The surface we want to cover is mostly helical, with a loop that presents an aromatic ring and, nearby, a mix of aliphatic, polar and charged side chains. It belongs to a Spo0E family aspartyl-phosphate phosphatase from Paenibacillus.

Here is the target sequence: MQTDNILSHHVETARQKLHDLQNKYGFGHASVLKQSMVLDELINQYQYTYYKRKKSNCLNAEDLGE

And here is our starting design, a 91-residue minibinder: PSEIVRLAIEALRAGSARRMDRARRRIEREVKSPEAKRRVIESLIEEARSVLLRRHGVSEEMFEQAVRAIRAPGYDPAGAVRILRTLVRLR

Every structure and binding outcome you will meet is predicted by a model, not measured.

The binder faces the target mainly with its fourth and fifth helices. Its M62, Q65, A66, A69, I83, T86, L87 and L90 gather around the target's F27, while its R85 and R89 form salt bridges with the target's D40. We compare each trial with the current lead, the best design so far.

We begin with R89K. On helix 5, the binder's R89 pairs with D40, lies against the target's L39 and I43, and makes a backbone hydrogen bond to its R15. The variant gains predicted affinity and becomes the current lead. Lysine keeps those contacts and adds hydrogen bonds to the side chain and backbone of the target's S36, which may explain the gain.

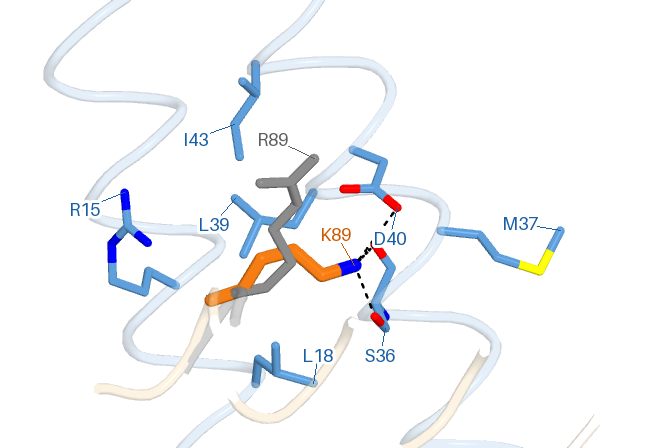
R89K, with the old side chain in gray, the new one in orange, and target residues including R15, S36, L39, D40 and I43 in blue. The close-ups each come from a single predicted structure, whose polar contacts are dashed; only those that persist from model to model count as bonds in the text.

Trial 2 combines R85K and L87K on helix 5, where R85 pairs with D40 and L87 rests on F27. This variant is predicted to bind far worse, and the model cannot place it reliably. A charge beside the aromatic ring is a plausible cause, but we cannot separate the two substitutions.

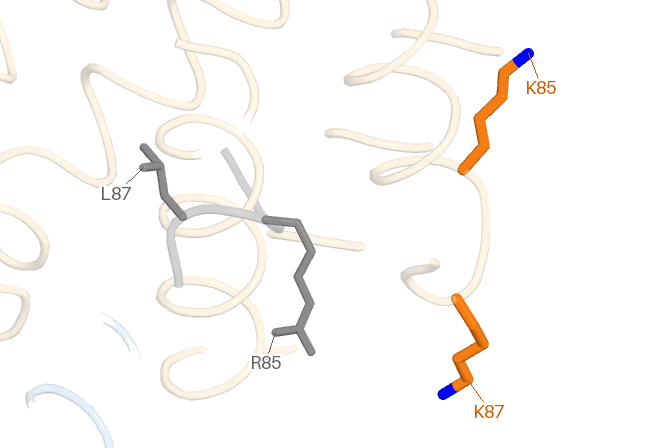
R85K and L87K, with the old binder laid onto the new pose and no target residue near enough to draw.

Trial 3 is G79K, at a helix 5 glycine with no lasting target contact. It is a predicted gain for binding, and we carry it forward. The lysine reaches the target's L33, so its long hydrocarbon stem probably extends the interface where glycine has no side chain to offer.

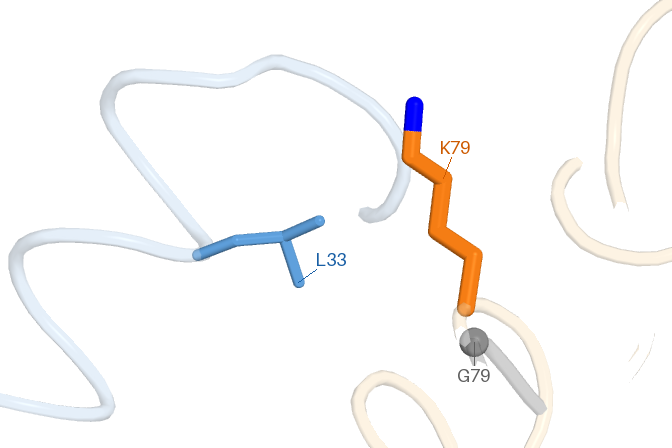
G79K beside the target's L33.

Trial 4 makes R85Y and T86S. R85 pairs with D40, while T86 touches the target's L18 and F27 and hydrogen-bonds to S36. With both in place, modelled binding is far weaker than for the current lead, and no dependable pose emerges. Tyrosine removes a charge and serine a methyl group, and either could matter.

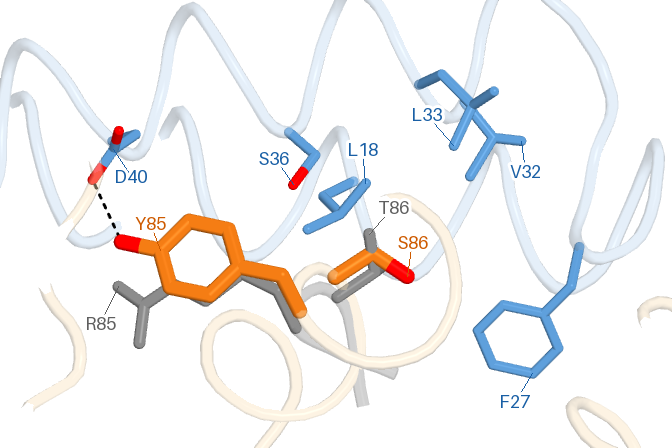
R85Y and T86S among target residues including L18, F27, S36 and D40.

Trial 5 changes that same partner of D40 on its own, with R85L. Predicted binding is preserved, and the current lead stays. Leucine makes no steady target contact, and the binder's K89 lets go of L39 and its hydrogen bonds to S36. However, the binder's R82 now pairs with D40, hydrogen-bonds to S36 and touches the target's M37, which may compensate.

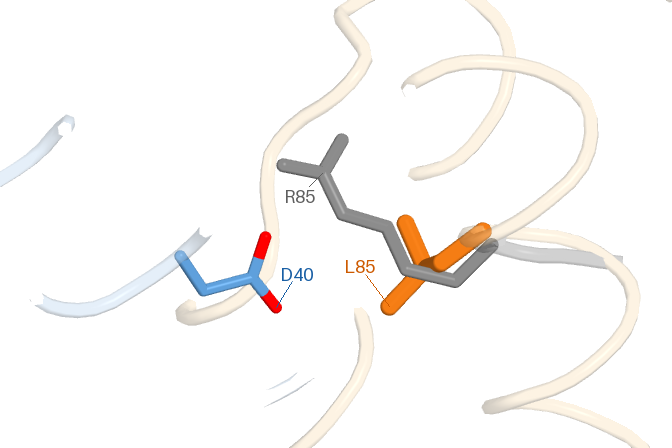
R85L and the target's D40.

Trial 6 is I83Y, at a helix 5 isoleucine lying against F27. Carrying it, the design is expected to be a weaker binder than the current lead. Tyrosine touches both F27 and L33, but the binder's Q65 loses its contact with F27. Perhaps the larger ring disturbs the fit of its neighbours.

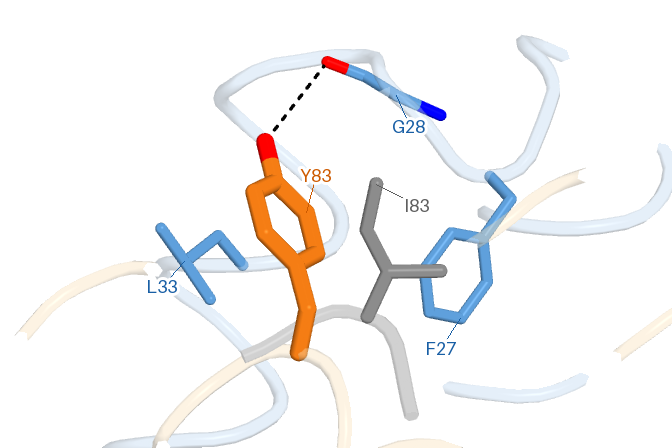
I83Y with the target's F27, G28 and L33.

Trial 7 takes R85Y alone, again replacing the arginine that pairs with D40. The result is a large loss of predicted affinity. Tyrosine only grazes D40. Since leucine gives up the same salt bridge at no apparent cost, the bulky aromatic ring is the likelier problem. R85Y could therefore account for trial 4, leaving the effect of T86S unknown.

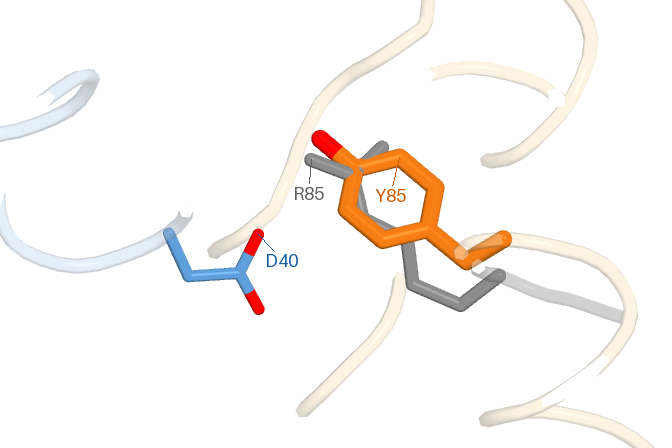
R85Y and the target's D40.

Trial 8 combines R85G and K89G. Both old residues pair with D40, and K89 also engages R15, S36 and L39. The modelled interface binds far worse. G85 just brushes S36, and G89 keeps only the backbone hydrogen bond to R15. Losing both salt bridges probably hurts, and glycines may also loosen the helix.

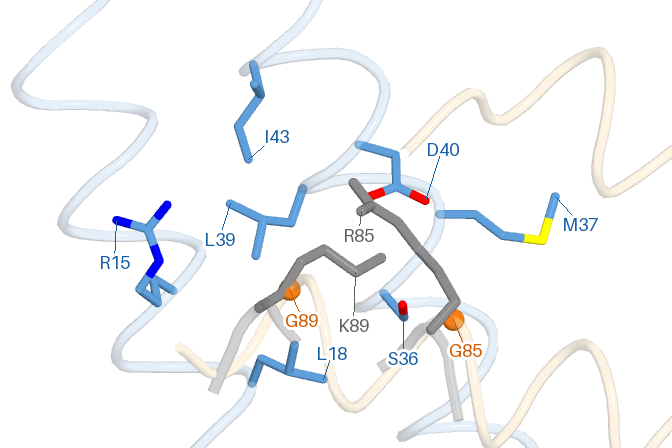
R85G and K89G with target residues including R15, S36, L39 and D40.

Trial 9 is K79R, replacing the lysine that rests on L33. It is a predicted loss for binding. Arginine leaves L33 for the target's G28, hydrogen-bonding to its backbone. The charge is unchanged, so the packing against L33 may be what favors lysine.

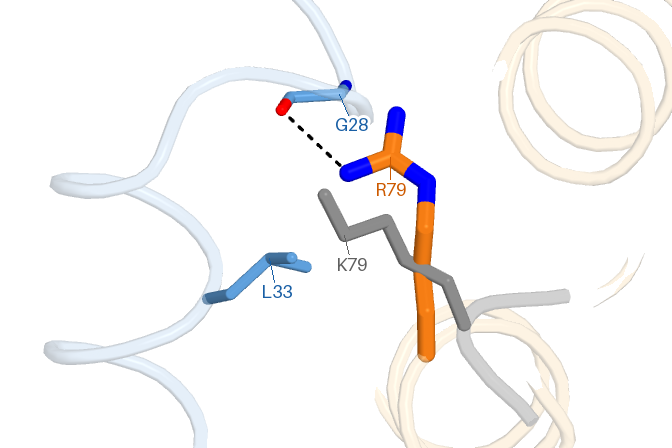
K79R with the target's G28 and L33.

Trial 10 pairs Q65L with R82L. On helix 4, Q65 hydrogen-bonds to the target's Q22 and touches F27, while on helix 5, R82 only skims L33 and M37. With these in place, computed binding is far weaker than for the current lead, and the binder has no convincing placement. Leucine's side chain cannot hydrogen-bond to Q22, although the change at 82 may contribute too.

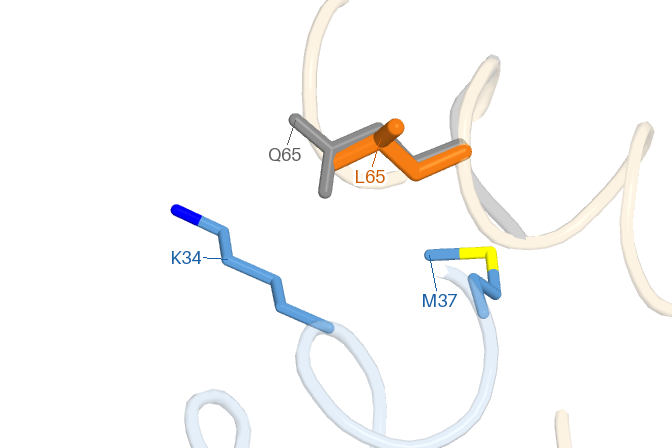
Q65L, with the old binder laid onto the new pose, near the target's K34 and M37.

Trial 11 makes A66I and R82V. A66 sits on helix 4 against F27, and R82 again lightly touches L33 and M37. Predicted binding is severely impaired, with no trustworthy pose to inspect. Isoleucine may crowd F27, or the arginine may matter more than its light contacts suggest.

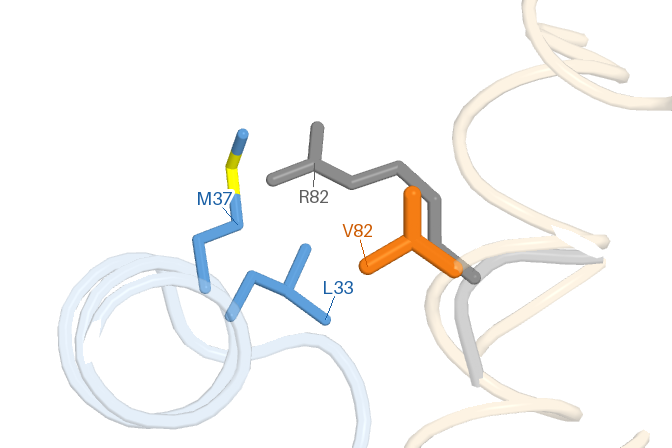
R82V with the target's L33 and M37.

Trial 12 combines S43A and K89R. The binder's S43, on helix 3, has no steady target contact, while K89 engages R15, S36, L39 and D40. Carrying both, the design is expected to be a stronger binder, and it becomes the current lead. A43 still makes no lasting contact. R89 gives up the hydrogen bonds to S36 but reaches the target's I43, and R82 takes up S36, M37 and D40.

Recall that trial 1 favored lysine at 89, in a design without K79. Alanine may stabilize helix 3, or the arginines may share this surface better in the present background. Neither substitution can take the credit alone.

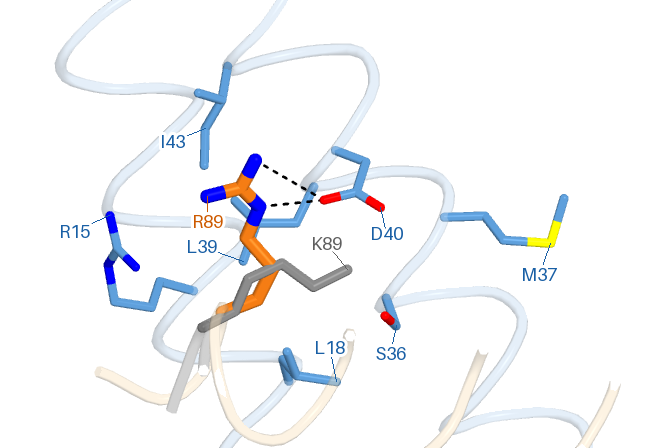
K89R with target residues including R15, S36, L39, D40 and I43.

Trial 13 is R85E, at the arginine that still pairs with D40. The variant loses predicted affinity. Glutamate puts a negative charge near D40, and the binder's T86 and R89 lose their packing against S36 and D40, respectively. Repulsion between like charges is the likely reason.

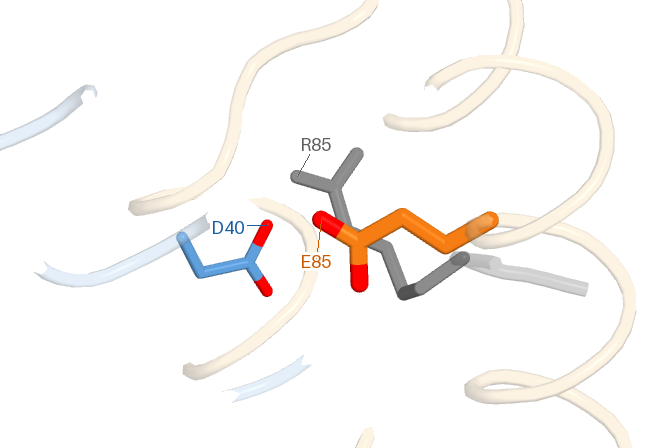
R85E and the target's D40.

Trial 14 makes I83F and R91E. I83 lies against F27, and R91, at the binder's tail, grazes R15. This variant is modelled to bind far worse, and its position on the target is uncertain. The ring at 83 may fit poorly, as we suspected for tyrosine, but the charge reversal at 91 could also be involved.

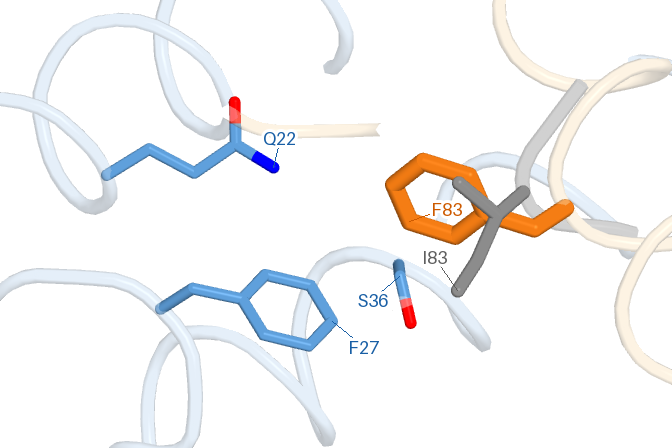
I83F, with the old binder laid onto the new pose, near the target's Q22, F27 and S36.

Trial 15 combines R85L and R91Q, replacing one arginine that pairs with D40 and another that brushes R15. Together they are a predicted gain for binding, and we keep both. L85 has no steady target contact, Q91 still only brushes R15, and the binder's R89 and L90 lose their packing against D40 and Q22, respectively. These contacts do not explain the gain, though R82 and R89 still supply salt bridges to D40.

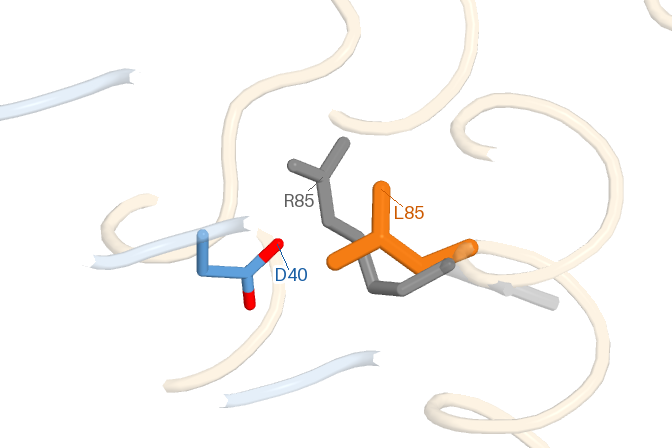
R85L and the target's D40.

Trial 16 is Q65Y, at the glutamine that hydrogen-bonds to Q22 and touches F27. With it in place, predicted binding is far weaker than for the current lead, and the model finds no reliable pose. Tyrosine is probably too large to reproduce glutamine's fit and hydrogen bond.

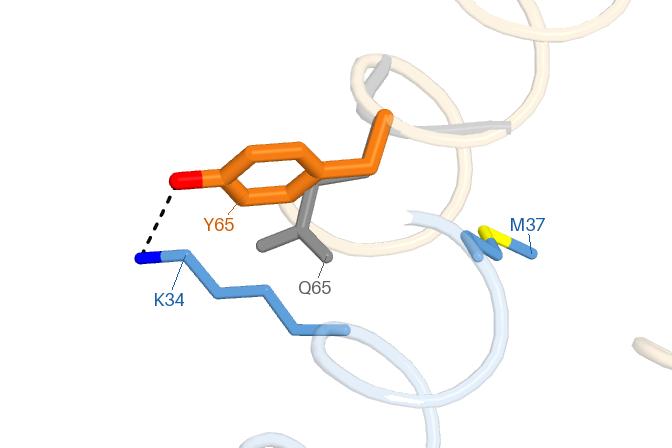
Q65Y, with the old binder laid onto the new pose, near the target's K34 and M37.

So our best design comes from trial 15, and it is predicted to bind far better than the start. It carries S43A, G79K, R85L and R91Q, with position 89 back at arginine.

Here is its sequence: PSEIVRLAIEALRAGSARRMDRARRRIEREVKSPEAKRRVIEALIEEARSVLLRRHGVSEEMFEQAVRAIRAPGYDPAKAVRILLTLVRLQ

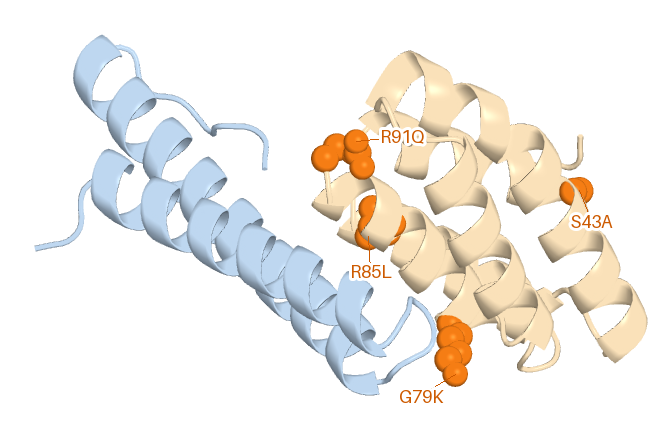
The whole final complex, with the target in pale blue, the binder in pale orange, and side chains that differ from the start as orange spheres.

What does this target want from a binder? The predictions favor a snug, mostly nonpolar pocket for its F27, built here from M62, A66, A69, I83, T86, L87 and L90. They favor glutamine at binder position 65 to hydrogen-bond with the target's Q22, and lysine at 79 to reach its L33. Around the target's S36 and D40, they favor hydrogen bonding and positive charge, supplied by T86, arginine at 82, and arginine or lysine at 89. With D40 paired in that way, position 85 can be leucine.

The predictions argue against tyrosine at binder positions 65, 83 or 85, glutamate at 85, and arginine at 79. More tentatively, because these substitutions come in pairs, they also discourage adding bulk at 66 or charge at 87, making 82 aliphatic, and stripping both 85 and 89 down to glycine.